# Reading a nanobody interface on ribosomal protein bS18

The surface covered here lies on small ribosomal subunit protein bS18 from Actinomycetes, where a helix runs into a loop beside an exposed tryptophan. The binder is a 124-residue nanobody.

Target sequence: MAPNPKGARKGVRTPRRKTNPLTARGITEVDWKDVTLLRTFISDRGKIRARRVTGLTGQQQRRVAVAIRNAREMALLPYPNSGRG

Starting nanobody: QVQLVESGGGLVQTGDSLRLSCAASGRTSSIRVMGWFRQAPGKERELVAAINVRSGNTYYADFAKGRFTISRDNAKNMLYLRMSSLKPEDTAVYYCAAITPRRSSWDEGDVDYWGQGTQVTVSS

A model of the two together, with the target as the first chain:
Amino acid sequence: MAPNPKGARKGVRTPRRKTNPLTARGITEVDWKDVTLLRTFISDRGKIRARRVTGLTGQQQRRVAVAIRNAREMALLPYPNSGRG
Amino acid sequence: QVQLVESGGGLVQTGDSLRLSCAASGRTSSIRVMGWFRQAPGKERELVAAINVRSGNTYYADFAKGRFTISRDNAKNMLYLRMSSLKPEDTAVYYCAAITPRRSSWDEGDVDYWGQGTQVTVSS
Repeated sequence: MAPNPKGARKGVRTPRRKTNPLTARGITEVDWKDVTLLRTFISDRGKIRARRVTGLTGQQQRRVAVAIRNAREMALLPYPNSGRG
Repeated sequence: QVQLVESGGGLVQTGDSLRLSCAASGRTSSIRVMGWFRQAPGKERELVAAINVRSGNTYYADFAKGRFTISRDNAKNMLYLRMSSLKPEDTAVYYCAAITPRRSSWDEGDVDYWGQGTQVTVSS
């Protein structure tokens, strides 16, 4: 019984291949008018999903956040917890 | 309290232009976004166009792009929708709508104020 030295790192995993939905779809510019796309990056409570969930790069995440803010100002997307009542 | 009153609807022919107006009165300083909706018989009410009161930024639904223009007259508190190249599919009741900061979006009855609507009928 020869145990593998798996205790050295917690769950080294193969890289995720499709976690970046913008790159997978060839989307290079984020359009704030594309409400359907932007809504996929917002939770049920209206919050912008964290980067670990979205799989976006830091730059993409910032661009998506700006686009969502613009859409909210046009009342196309909700602010967090606005409809919670 | 904000009151919205639409006008300018009517019967027109395919290819015609028509301008709808919406007069806003009351505590209008609180309005954040104004917009036009339409509802055809047997269909759900749908957003046509919107304008942010402070920035002047506009949004158009796909069916409206290139044919409709939303605008606002700040001095008169008037909202307009110029519709050109009208089609029978544009036949609907058109509603003026407004959202204040206490509401988040057009969805799910989040609209603060509605007008009573004005009928637009486009004959072939």

Residues are numbered sequentially along each chain, without an antibody numbering scheme. All structures and binding outcomes are computed, and none has been tested experimentally.

Initially, binder R32, N52 and W106 hydrogen-bond to the target backbone between R72 and A75, while binder Y59 rests against target W32, K33 and L76. Each trial is compared with the working design, the best so far.

## CDR3 and its neighbors

Trial 1: What does D110A do?

Prediction: Binding is weaker. Binder D110 makes no lasting target contact, yet with alanine there the nanobody cannot be placed reliably. The aspartate may support the shape of CDR3, though the contacts offer no explanation.

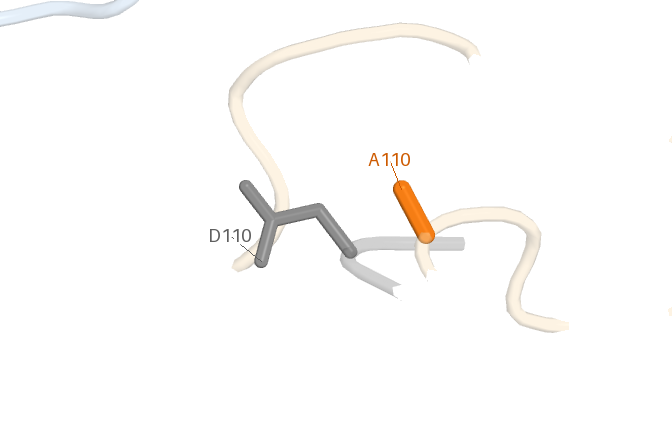
D110A is shown with no target residue near enough to draw; close-ups color old side chains gray, new ones orange and target residues blue. Only one of the repeated predictions is pictured each time, with dashes for its possible hydrogen bonds; a bond that most other predictions lack is treated as absent in the text.

Trial 2: How does R32M/S104M/S105F fare?

Prediction: The calculation disfavors it. Binder R32 bonds to the backbone of target R72, while S104 touches target P78 and S105 grazes it. With hydrophobic replacements at all three, the binding mode becomes uncertain, and no single cause can be assigned.

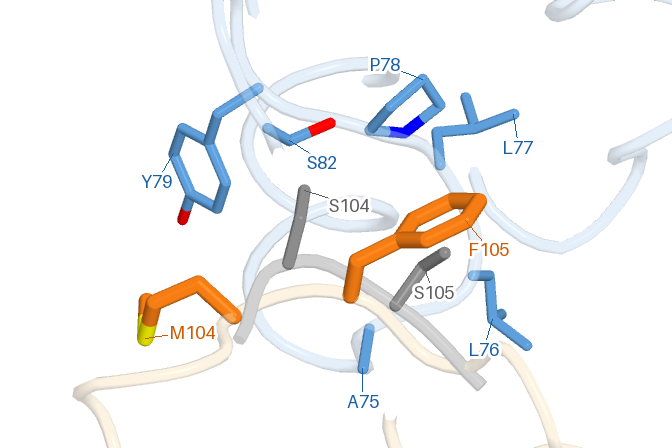
S105F and S104M appear beside target A75 through Y79 and S82.

Trial 3: What follows from R32K/Y59G/S105H?

Prediction: It is expected to hurt greatly, and no dependable pose emerges. Glycine removes the ring lying against target W32, K33 and L76, a plausible cost, although the other substitutions may contribute.

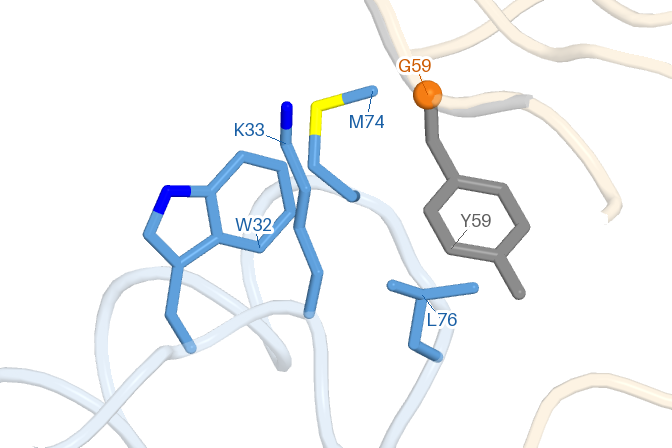
Y59G is overlaid on the earlier pose near target W32, K33, M74 and L76.

## CDR2 and the patch around target W32

Trial 4: How does Y59W/I99Y/V111Y compare?

Prediction: Binding is stronger, and this becomes the working design. Binder W59 keeps the tyrosine's contacts, reaches target V35 and hydrogen-bonds to the backbone of target K33. Y99 and Y111 settle against target A75, which isoleucine only brushed and valine did not steadily reach.

The pose shifts: binder V33 gains target A75 and binder N57 gains target W32, while binder R32 and W106 lose their hydrogen bonds to the target backbone. The added aromatic packing may outweigh those losses.

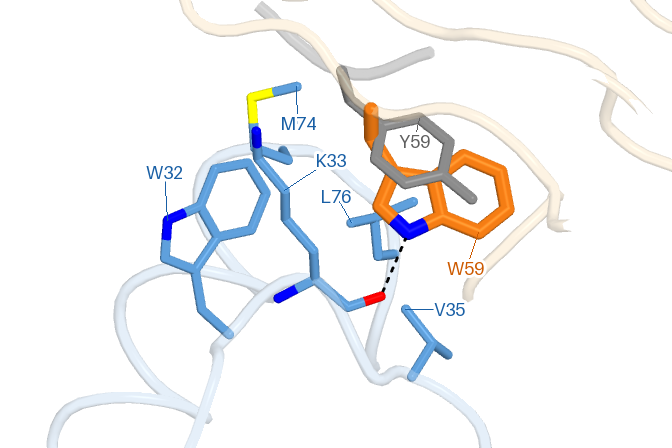
Y59W is shown with target W32, K33, V35, M74 and L76.

Trial 5: What happens with W59Y/Y99I/S105T?

Prediction: This variant is far inferior by the score and has no well-defined pose. It gives up the tryptophan's backbone bond and a ring on target A75, probably more consequential than changing S105, which has no stable contact here.

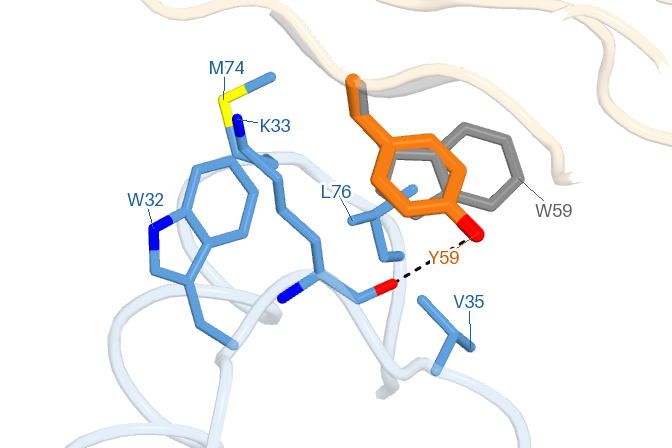
W59Y appears among target W32, K33, V35, M74 and L76.

Trial 6: What is the effect of N52D/Y99I/E108D?

Prediction: Binding is much weaker. D52 still touches target M74 but loses the bond to the target E73 backbone, perhaps because aspartate lacks asparagine's donor group. I99 only skims target A75, and binder V33 loses that contact. Position 108 stays marginal, and a new bond from binder T58's backbone to target K33 does not compensate.

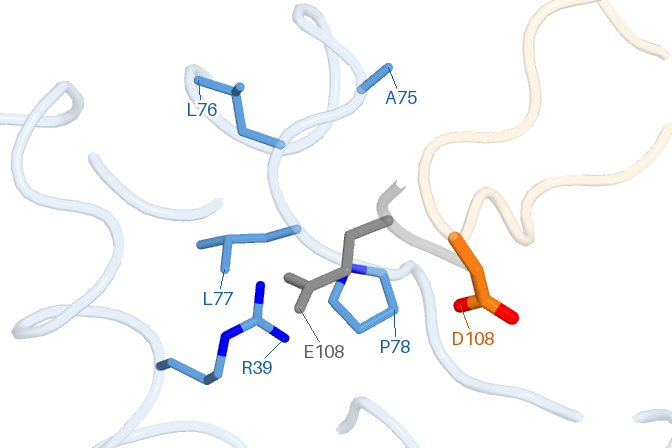
E108D is shown near target R39 and A75 through P78.

Trial 7: Where does T58P/Y99F/E108H stand?

Prediction: The calculation strongly disfavors it. P58 and F99 retain their predecessors' contacts, while H108 loses a faint touch on target P78. Elsewhere, binder V33 leaves target A75, N52 loses its hydrogen bond and N57 leaves target W32. Proline may distort CDR2, but it is not tested alone.

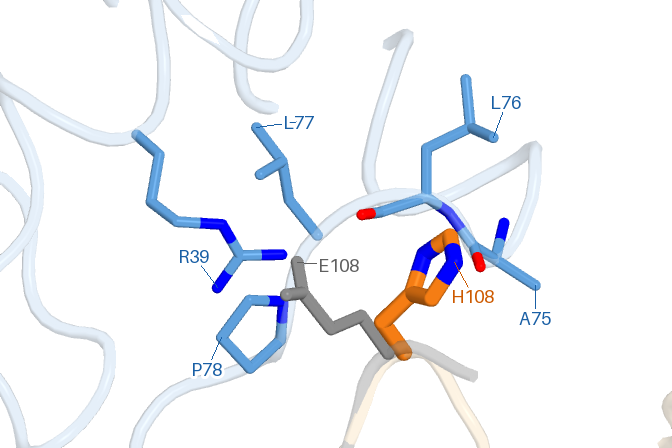
E108H is drawn with target R39 and A75 through P78.

Trial 8: What does W59F do?

Prediction: It is expected to hurt. Phenylalanine covers the same target residues, W32, K33, V35 and L76, but cannot bond to the K33 backbone. This lone substitution suggests that tryptophan's ring NH, and perhaps its size, matters.

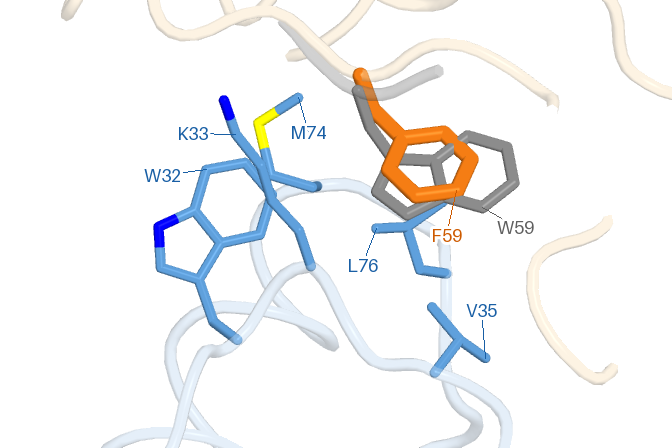
W59F sits beside target W32, K33, V35, M74 and L76.

Trial 9: How does T58M fare?

Prediction: It is superior by the score and is carried forward. Threonine and methionine both only graze target W32, K33 and M74, so the contacts leave this gain unexplained.

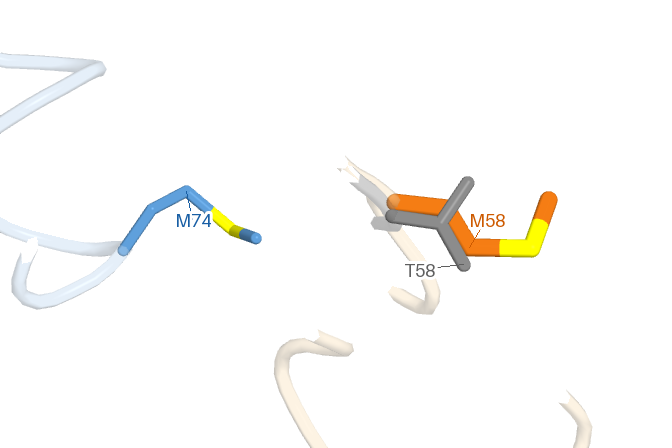
T58M is shown near target M74.

Trial 10: What comes of N57F?

Prediction: Binding is far weaker. Binder N57 lies against target W32, but with phenylalanine the complex cannot be modelled confidently. The site may suit a small polar side chain better than a bulky hydrophobic one.

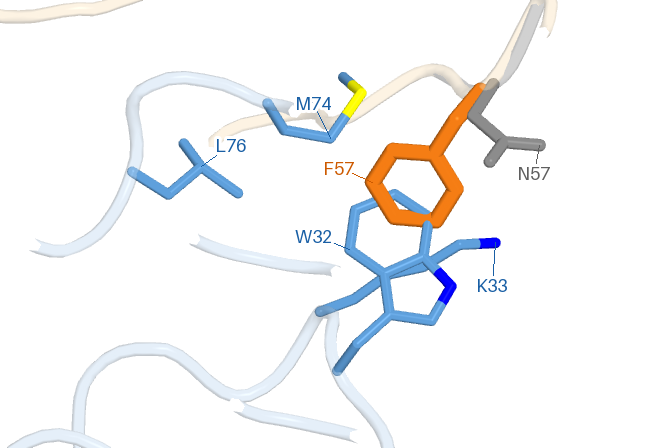
N57F is overlaid on the earlier pose with target W32, K33, M74 and L76.

Trial 11: How does I51T/N57L/Y99F compare?

Prediction: It is heavily disfavored by the calculation. Contacts look unchanged: position 51 grazes target M74, 57 meets target W32 and 99 meets target A75. They do not account for the drop, which could involve lost polar groups at 57 and 99 or altered internal packing at 51.

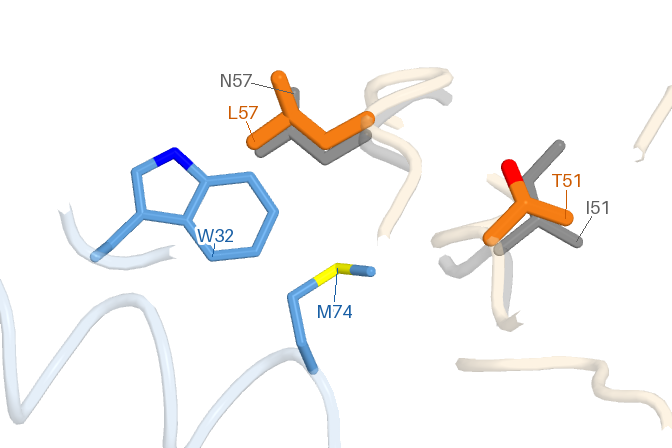
N57L and I51T appear with target W32 and M74.

## The loops around target E73, M74 and A75

Trial 12: What follows from S104I/S105D/Y111W?

Prediction: Binding is weaker. In the working design, S105 hydrogen-bonds to target R84; aspartate loses this contact despite its complementary charge. Position 104 still makes no lasting contact, and W111 keeps target A75. The lost bond is a possible cause.

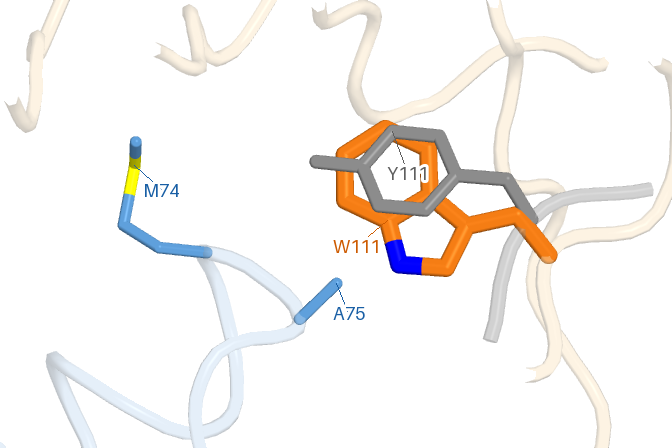
Y111W is shown beside target M74 and A75.

Trial 13: What does R32Q/M58L/Y99G do?

Prediction: The set is inferior by the score. Binder Q32 bonds to the backbone of target E73, a residue arginine only brushed, and L58 remains peripheral. Glycine abandons target A75, which may outweigh the new bond.

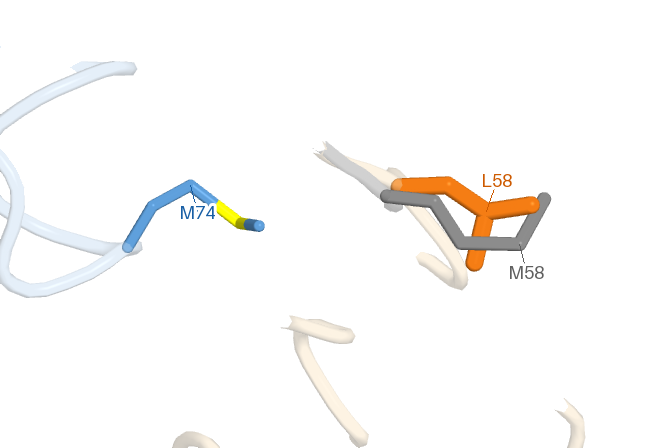
M58L is drawn near target M74.

Trial 14: How does M58T/W59Y/D107R fare?

Prediction: It is expected to hurt. Y59 preserves the packing but loses the bond to target K33, as phenylalanine did. T58 undoes an earlier gain with similar light contacts, and position 107 holds no steady contact with either charge.

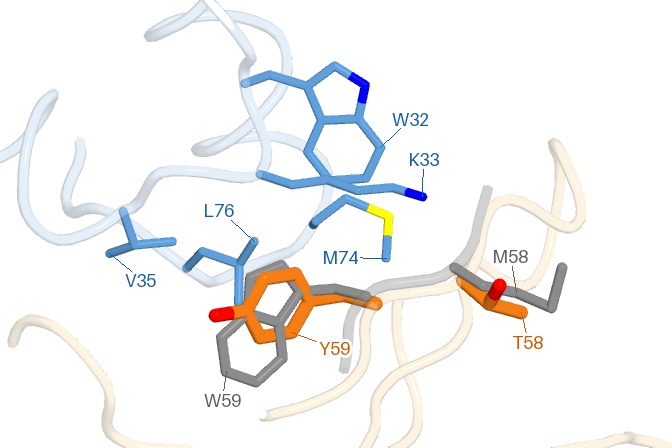
W59Y and M58T appear with target W32, K33, V35, M74 and L76.

Trial 15: What happens with N52H/R54K/D112K?

Prediction: The calculation favors it, making it the working design. Asparagine bonded to the backbone of target E73; H52 both hydrogen-bonds to and packs against that glutamate, while keeping target M74. Binder R32 also closes on E73. Positions 54 and 112 have no stable contacts before or after, so histidine is the likeliest contributor, though it is not isolated.

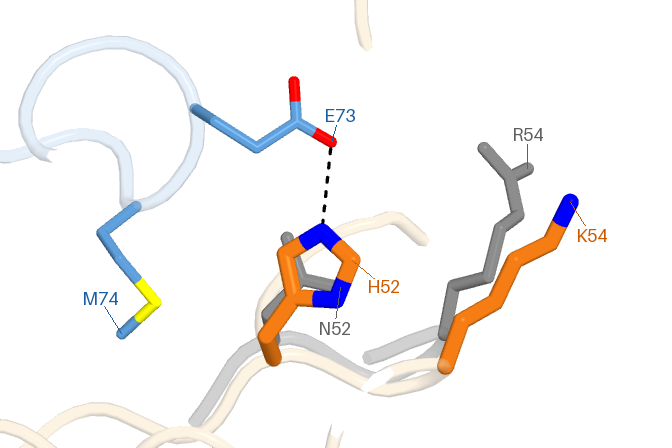
N52H and R54K are shown with target E73 and M74.

Trial 16: What is the effect of R32Y/H52M/W106D?

Prediction: Binding is much weaker, with no trustworthy pose. The substitutions remove binder R32's salt bridge and H52's hydrogen bond to target E73, along with the W106 ring against target R84. Any of these losses could contribute.

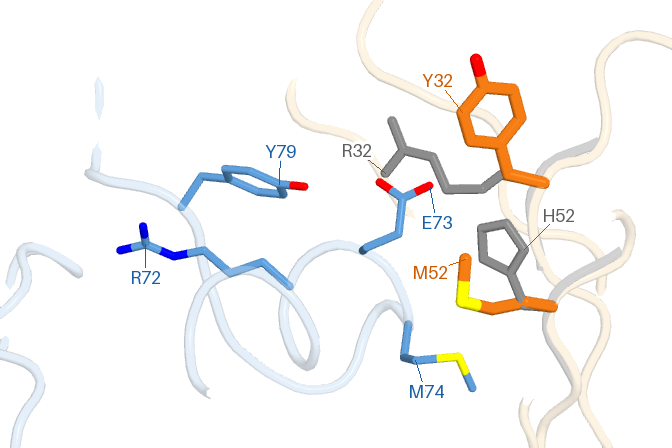
R32Y and H52M are overlaid on the earlier pose near target R72, E73, M74 and Y79.

## The whole interface

The best design comes from trial 15 and carries N52H/R54K/T58M/Y59W/I99Y/V111Y/D112K. Its predicted binding is far stronger than the starting nanobody's, with moderate confidence in the modelled interface.

Final nanobody: QVQLVESGGGLVQTGDSLRLSCAASGRTSSIRVMGWFRQAPGKERELVAAIHVKSGNMWYADFAKGRFTISRDNAKNMLYLRMSSLKPEDTAVYYCAAYTPRRSSWDEGDYKYWGQGTQVTVSS

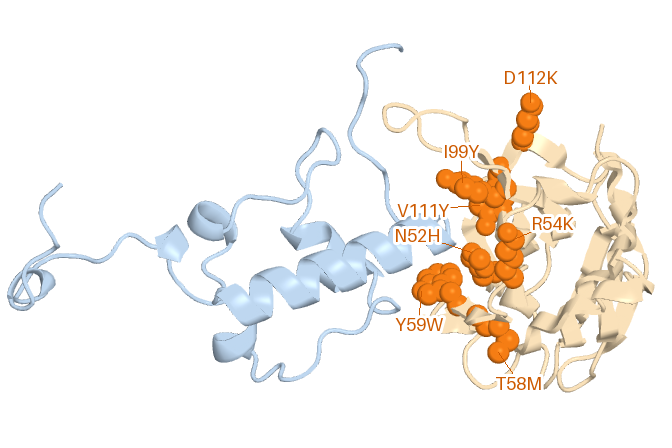
The final complex shows the target in pale blue, the binder in pale orange and side chains changed from the start as orange spheres.

Against the target patch of W32, K33, V35 and L76, the predictions favor tryptophan at binder position 59, combining a broad ring with a backbone hydrogen bond. Beside it they favor asparagine at 57 and, for unclear reasons, methionine at 58.

Evidence elsewhere comes mostly from combined substitutions. The favored design meets acidic target E73 with a positive R32 and a hydrogen-bonding H52, and covers the small target A75 with tyrosines at 99 and 111. Binder V33 lies against target M74, W106 against target R84 and E108 against target Y79.

The calculations argue against phenylalanine at 57 or 59 and alanine at 110. They also advise caution in replacing Y99 or stripping target E73 of its polar partners, since every variant that does so is predicted to bind more weakly.